Researcher: The target is a bacterial protein with an organic solvent tolerance-like N-terminal domain. The site is mostly beta strands, with an adjoining loop.

Target sequence: MESLLRNFLIFTSIFIYFNDQLLANESISFDTNINAPLEVDADKMFIDKIALQGGLSGSVSINQGPLNFRADQMEFTFTNNASMPLIKNLYASNGVVISNQDMTATGNNASYSVNNNEIILLGSVTVVNNYTTLRGDKLLIDLETGAINFIADDNQNKRVKGVLMQSEKKDE

Starting nanobody: EVQLVESGGGLVQPGRSLTLSCAASGFTYPPYNMGWYRQAPGKQRELVAAIILGEIKYADSVKGRFTISRDNAKNSIYLQMNSLRPEDTALYYCAAFDLVEAKQYWGQGTQVTVSS

Folding the sequences together gives this model.
Amino acid sequence: MESLLRNFLIFTSIFIYFNDQLLANESISFDTNINAPLEVDADKMFIDKIALQGGLSGSVSINQGPLNFRADQMEFTFTNNASMPLIKNLYASNGVVISNQDMTATGNNASYSVNNNEIILLGSVTVVNNYTTLRGDKLLIDLETGAINFIADDNQNKRVKGVLMQSEKKDE
Amino acid sequence: EVQLVESGGGLVQPGRSLTLSCAASGFTYPPYNMGWYRQAPGKQRELVAAIILGEIKYADSVKGRFTISRDNAKNSIYLQMNSLRPEDTALYYCAAFDLVEAKQYWGQGTQVTVSS
């Protein structure tokens, strides 16, 4: 009876641990915080308060909580809120990298819609974490959940392709 | 060298139409954000119409009367101005955003005068 109860507890612990590993593997997502301020770093910046637009160039980097968003150049629109203008839409081009601690996505250009809380990454898209490399043409990142989705191009019937690591080479 | 060349301004009677054009040259990459602004004497420069991040914006005072359009092959924008009013009298400027320099460039302007 005590041996059976101990085996049940061991099995339960393994099941809980295994579920935690499955959940960790299934949480391929960007850690995000949509309420965090946007911290901007660039070589040059321009603001047009008449048309409510701006631009950044030269190794542009934006941090928002755990999320880092980089490109050679970015354009944006912002709200007509005089006390605290907020970015509405952002477009990034050339050398786009979106990353957090666990994951990096790269592409040719990206758009960020604040109203939709989403980033769309386009053109030779690669997503990399410690276990997975995925390639495609279009990636949607939902900033409320951190979820990623590859979206097929309607006109090309494209497929997502990837390499999944099964074991570490270090044991060789 | 970056240049913006406006044309098509002039003197017209109220209710008539004009088409402004602006040709952009000398940009390293074709500018995606371009627009029309205007400034009447003694007043601040204001937006008339612009194409910014693929969206068209109009000032409220010109909606339904003015139409902005673009010819990407010529790096040009146009402003079709219908039902012109005396309050549309201004110097009209073309502007284009240089993303590489993060800088807005301006043309020299074309005068539109609406008078009976």

Modeller: All structures and binding outcomes here are computed, not measured. Numbering is sequential along each chain, with no antibody scheme. Each design changes the best nanobody so far, called the template.

Researcher: Does serine in place of Gln104, in CDR3, make the association less stable?

Modeller: Yes, predicted stability falls. Gln104 lies against target Phe46 and hydrogen-bonds to target Asp48 and Gln53. Serine may be too short to reach them, though the design has no reliable pose to confirm that.

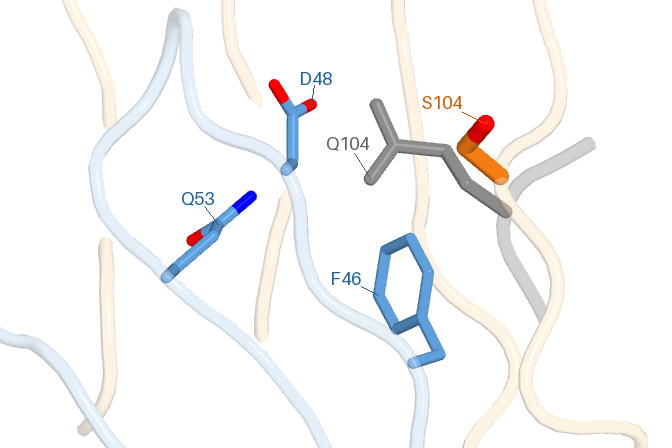
Serine (orange) in place of Gln104 (gray), with target Phe46, Asp48 and Gln53 (blue). Here and below, any dashes link polar atoms that lie close in one sampled model; the text counts only contacts that most of the models share.

Researcher: Does tryptophan in place of Ala102, also in CDR3, give better affinity?

Modeller: No, poorer predicted affinity. Alanine sits against target Lys44, where an indole may not fit. The new binding geometry is uncertain.

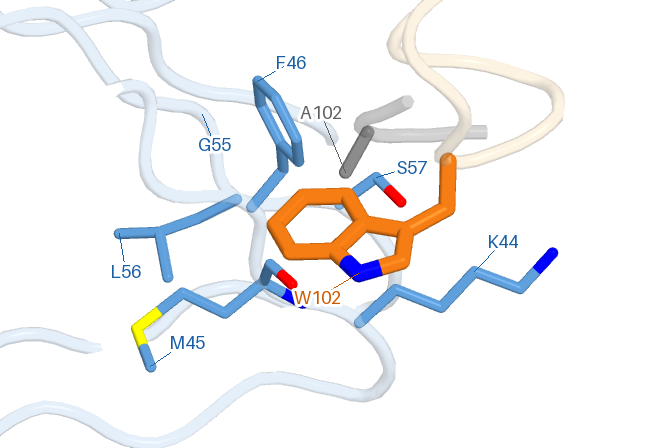
Tryptophan in place of Ala102, overlaid on the template's pose, with target Lys44, Met45 and Leu56.

Researcher: Is the effect of asparagine in place of Leu53, in CDR2, positive, negative or null?

Modeller: Negative for predicted affinity. Leucine rests on target Glu75, Phe76, Thr77 and Asn89. The design cannot be placed confidently, but a polar amide probably substitutes poorly for that nonpolar packing.

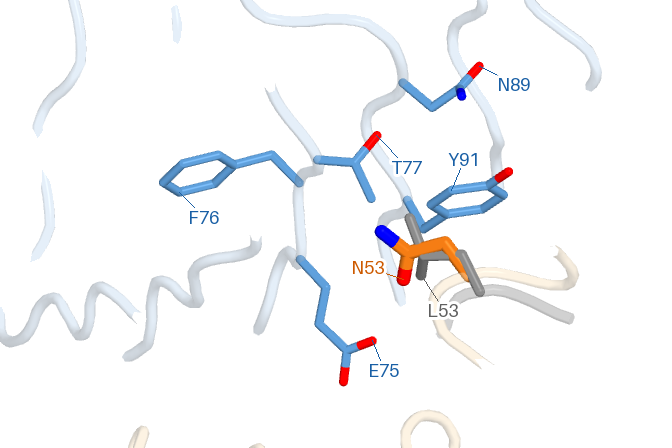
Asparagine in place of Leu53, with target Glu75, Phe76, Thr77 and Asn89.

Researcher: Where does tryptophan in place of Leu99, in CDR3, land relative to the template?

Modeller: Below it in the predictions. Leucine fits against target Gln73 and Glu75. Tryptophan may be too bulky, though its own contacts are unresolved.

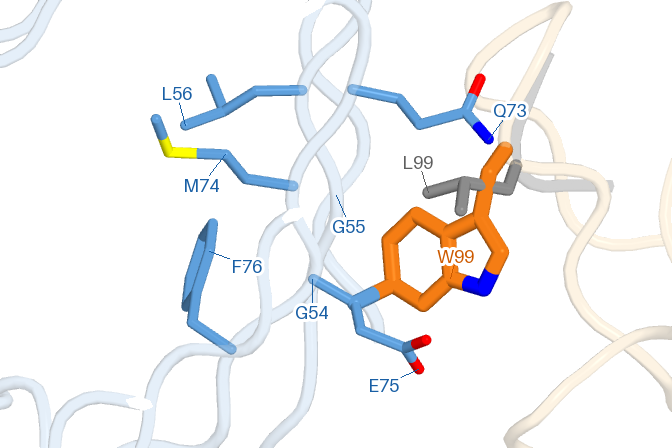
Tryptophan in place of Leu99, with target Gln73, Met74 and Glu75.

Researcher: Does histidine in place of Asn33, in CDR1, destabilize the association?

Modeller: Yes, the modelled association is less stable. Asn33 hydrogen-bonds to target Gln53 and Glu75. No dependable pose emerges, but a ring may struggle to match the amide's bonding geometry.

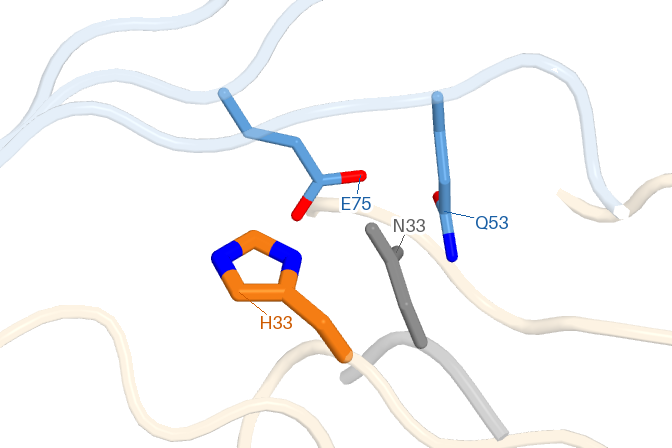
Histidine in place of Asn33, with target Gln53 and Glu75.

Researcher: Does tyrosine in place of Asn33 improve affinity?

Modeller: No, predicted affinity is far poorer. Its placement is uncertain, but tyrosine's hydroxyl would probably overshoot asparagine's partners, target Gln53 and Glu75.

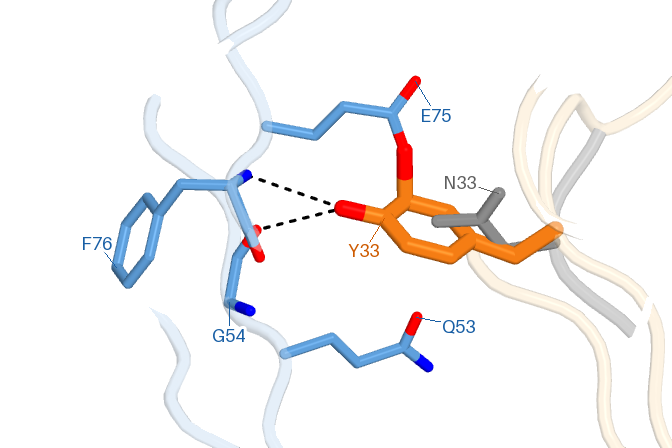
Tyrosine in place of Asn33, with target Gln53, Glu75 and Phe76.

Researcher: What is the effect of leucine in place of Ile52, in CDR2, together with phenylalanine in place of Leu99?

Modeller: Strongly negative, as computed. Ile52 touches target Gln53, and Leu99 meets target Gln73 and Glu75. Both replacements stay hydrophobic, suggesting that shape matters, but the pose is unreliable and this design cannot separate their effects.

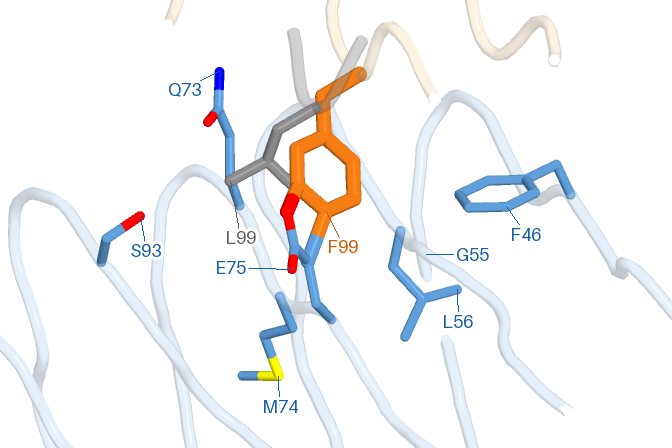
Phenylalanine in place of Leu99, with target Gln73, Met74 and Glu75.

Researcher: Where does a design land with asparagine in place of Ile52 and, in CDR3, leucine in place of Phe97?

Modeller: Below the template in predicted affinity. The changes may disturb Ile52's packing against target Gln53, or Phe97's against target Phe46 and Gly55. The new contacts are unknown, and neither change can be singled out.

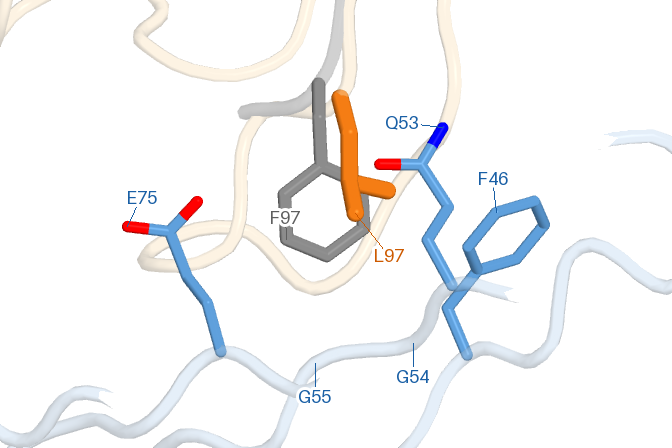
Leucine in place of Phe97, overlaid on the template's pose, with target Phe46 and Gly55.

Researcher: Does proline in place of Lys57, in CDR2, make the association less stable?

Modeller: No, it is predicted to be more stable, and this becomes the template. Lysine's hydrogen bond to the backbone of target Ala51 goes, and proline makes no lasting target contact. However, binder Leu53 now reaches target Tyr91, while binder Glu55 gains a salt bridge to target Lys88 and a hydrogen bond to target Asn89. Proline restricts the backbone, so it may hold CDR2 in a favorable shape.

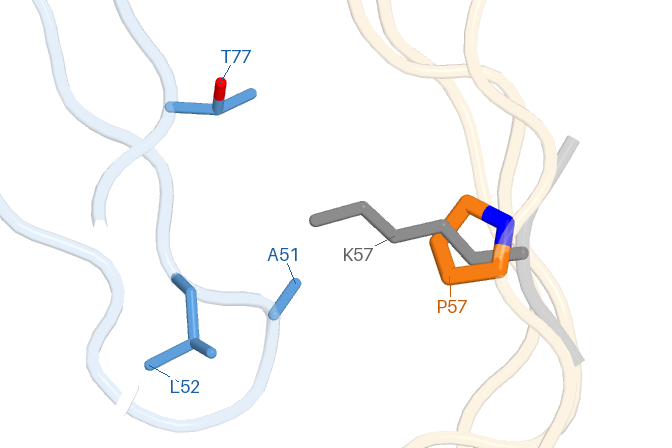
Proline in place of Lys57, with target Ala51, Leu52 and Thr77.

Researcher: Does tyrosine in place of Ala102 give better affinity than this new template?

Modeller: No, much poorer computed affinity. Alanine here nestles against target Lys44 and Leu56. The design has no clear pose, but crowding is plausible, as with tryptophan.

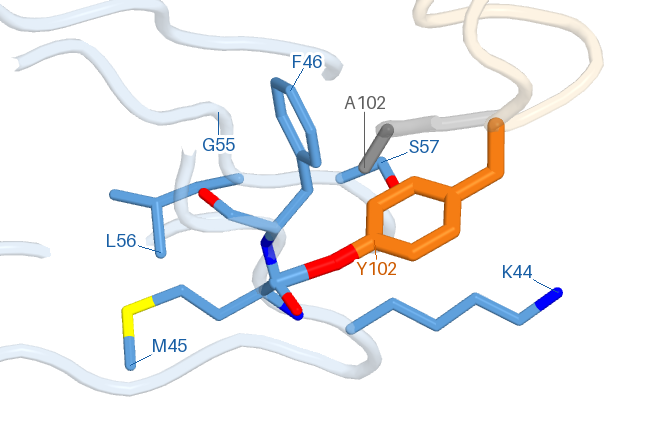
Tyrosine in place of Ala102, with target Lys44, Met45 and Leu56.

Researcher: Is phenylalanine in place of Leu99, by itself, positive, negative or null?

Modeller: Strongly negative for predicted affinity. Phenylalanine keeps leucine's contacts with target Gln73 and Glu75 but loses target Met74, and binder framework residue Arg45 leaves target Ile50. The rigid ring may shift how the nanobody sits.

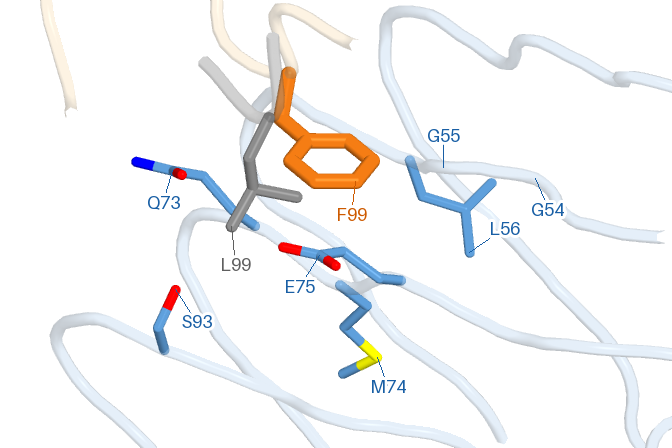
Phenylalanine in place of Leu99, with target Gly55, Gln73, Met74 and Glu75.

Researcher: Where does valine in place of Phe97 land?

Modeller: Above the template in the predictions, so it is carried forward. Valine still touches target Phe46 but no longer target Gly55. Binder Tyr37 gains packing against target Asp48, and binder Ala102 against target Met45. Meanwhile binder Leu53 loses target Asn89, and binder Glu55 loses its salt bridge to target Lys88. A compact side chain may let its neighbors settle closer, outweighing those losses.

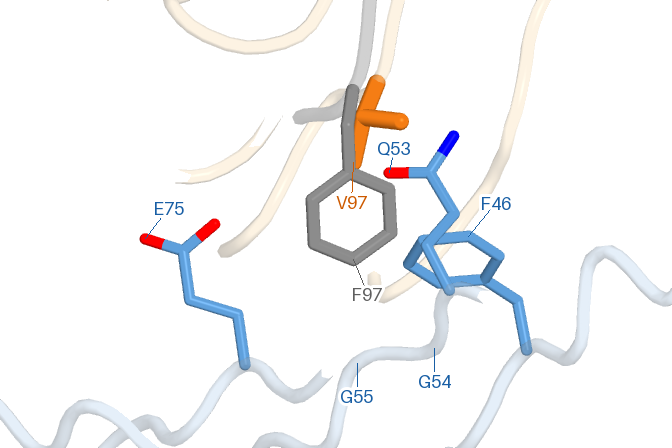
Valine in place of Phe97, with target Phe46, Gln53 and Gly55.

Researcher: With Val97 in the template, does tyrosine in place of Ala102 destabilize the association?

Modeller: Yes, predicted stability drops sharply. Alanine lies against target Lys44 and Met45. Tyrosine again yields no trustworthy pose, and there is probably still too little room for a ring.

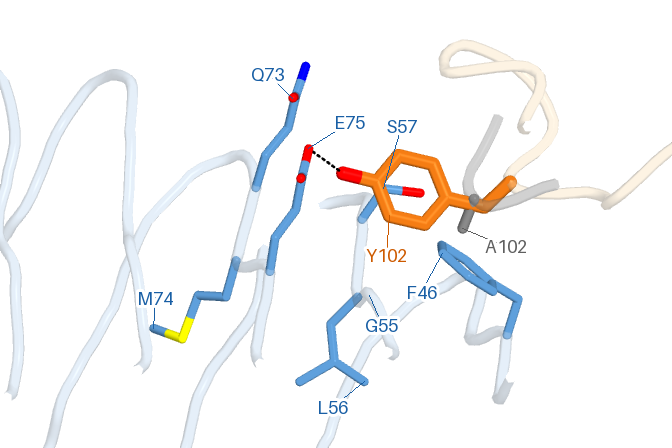
Tyrosine in place of Ala102, with target Phe46, Leu56 and Ser57.

Researcher: Do arginine in place of Tyr32, in CDR1, and serine in place of Val100, in CDR3, together improve affinity?

Modeller: Yes, predicted affinity is better, and both enter the template. Tyr32 has no consistent target partner, whereas arginine forms a salt bridge with target Glu75 and leans on target Tyr91. Serine retains valine's backbone hydrogen bond to target Ser57. Binder Leu53 regains target Asn89, and binder Leu99 adds target Gly55 and Met74. The charge pairing plausibly helps, but the gain belongs to both changes together.

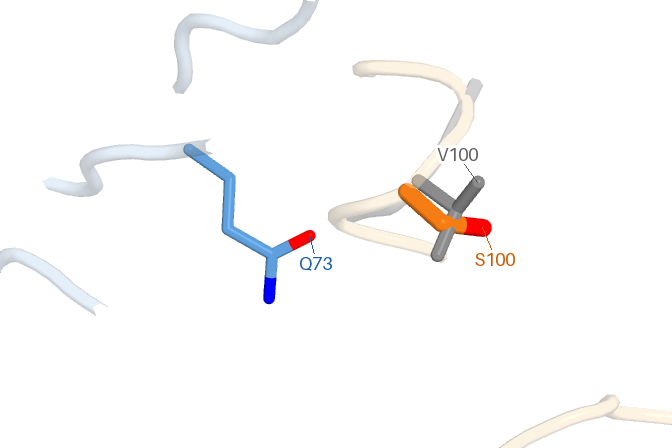
Serine in place of Val100, with target Gln73.

Researcher: What is the effect of tyrosine back in place of Arg32, with histidine in place of Ile52?

Modeller: Negative for modelled affinity. Tyrosine gives up arginine's contacts with target Glu75 and Tyr91, and binder Leu53 loses target Asn89. Histidine keeps isoleucine's packing against target Gln53 and adds a hydrogen bond to it. The lost salt bridge may outweigh that bond, though neither change is isolated.

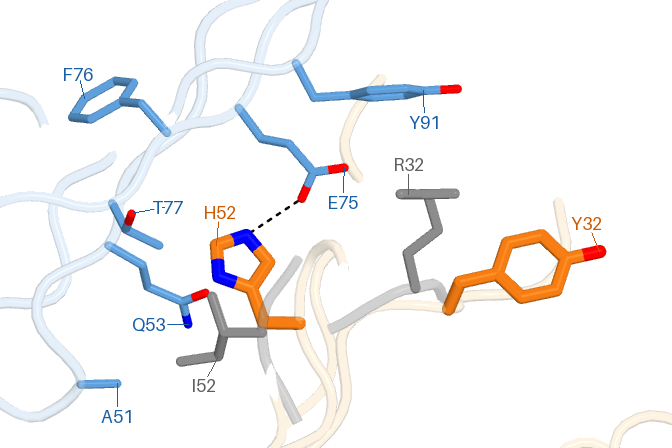
Histidine in place of Ile52 and tyrosine in place of Arg32, with target Gln53, Glu75 and Tyr91.

Researcher: Where does tyrosine in place of Gln104 land?

Modeller: Far below the template in predicted affinity. Like glutamine, tyrosine lies against target Phe46 and Asp48 and hydrogen-bonds to the latter. It even adds a hydrogen bond to target Gln53, so the contacts do not explain the drop.

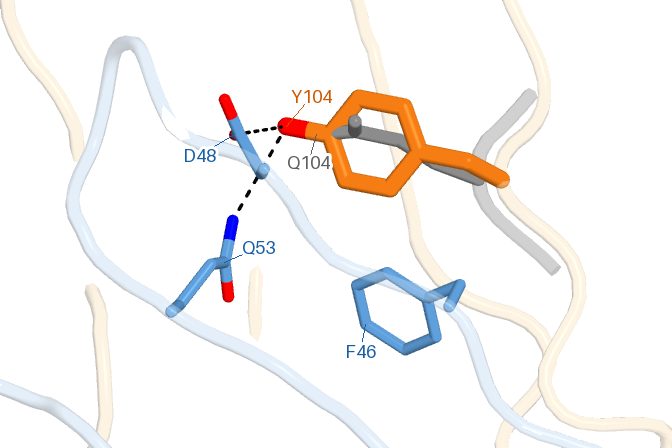
Tyrosine in place of Gln104, with target Phe46, Asp48 and Gln53.

Researcher: Does leucine in place of Glu101, in CDR3, make the association less stable?

Modeller: No, predicted stability is about the same, and the template keeps glutamate. Its salt bridge to target Lys44 disappears with leucine, which only grazes target Lys44 and Ser57. The bridge may contribute little, since pairing charges costs them some hydration.

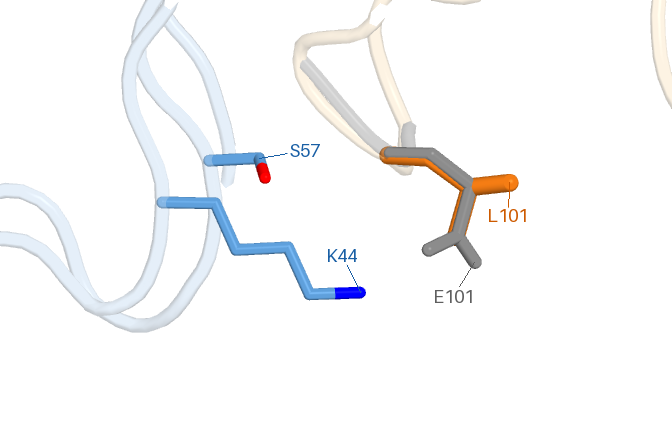
Leucine in place of Glu101, with target Lys44 and Ser57.

Researcher: Which design is best overall?

Modeller: The one carrying Arg32, Pro57, Val97 and Ser100. Its predicted binding is far better than the starting nanobody's, with moderate confidence in the interface.

Its sequence: EVQLVESGGGLVQPGRSLTLSCAASGFTYPPRNMGWYRQAPGKQRELVAAIILGEIPYADSVKGRFTISRDNAKNSIYLQMNSLRPEDTALYYCAAVDLSEAKQYWGQGTQVTVSS

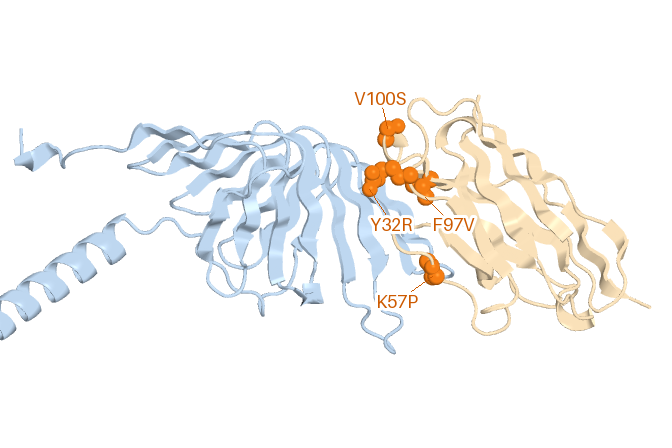
The whole final complex, with the target pale blue, the binder pale orange and side chains that differ from the start as orange spheres.

Researcher: What does this target want from a binder?

Modeller: The predictions favor small or aliphatic side chains against its strands: binder Val97 on target Phe46, binder Leu99 across target Gln73 to Glu75, binder Ala102 beside target Lys44, and binder Leu53 by target Phe76 and Tyr91.

They also favor polar groups with suitable reach: binder Asn33 bonding to target Gln53 and Glu75, and binder Gln104 to target Asp48. Binder Arg32 pairs with target Glu75, though its gain comes alongside Ser100. Proline suits binder position 57, apparently indirectly. Framework residues Tyr37, Arg45 and Leu47 cover the target's Ile50 and Ala51 loop, but no design tests them.

On the binder, the predictions argue against aromatic rings at 33, 99, 102 and 104, serine at 104 and asparagine at 53, while 101 tolerates leucine. Fit appears to matter more than added bulk or an extra hydrogen bond.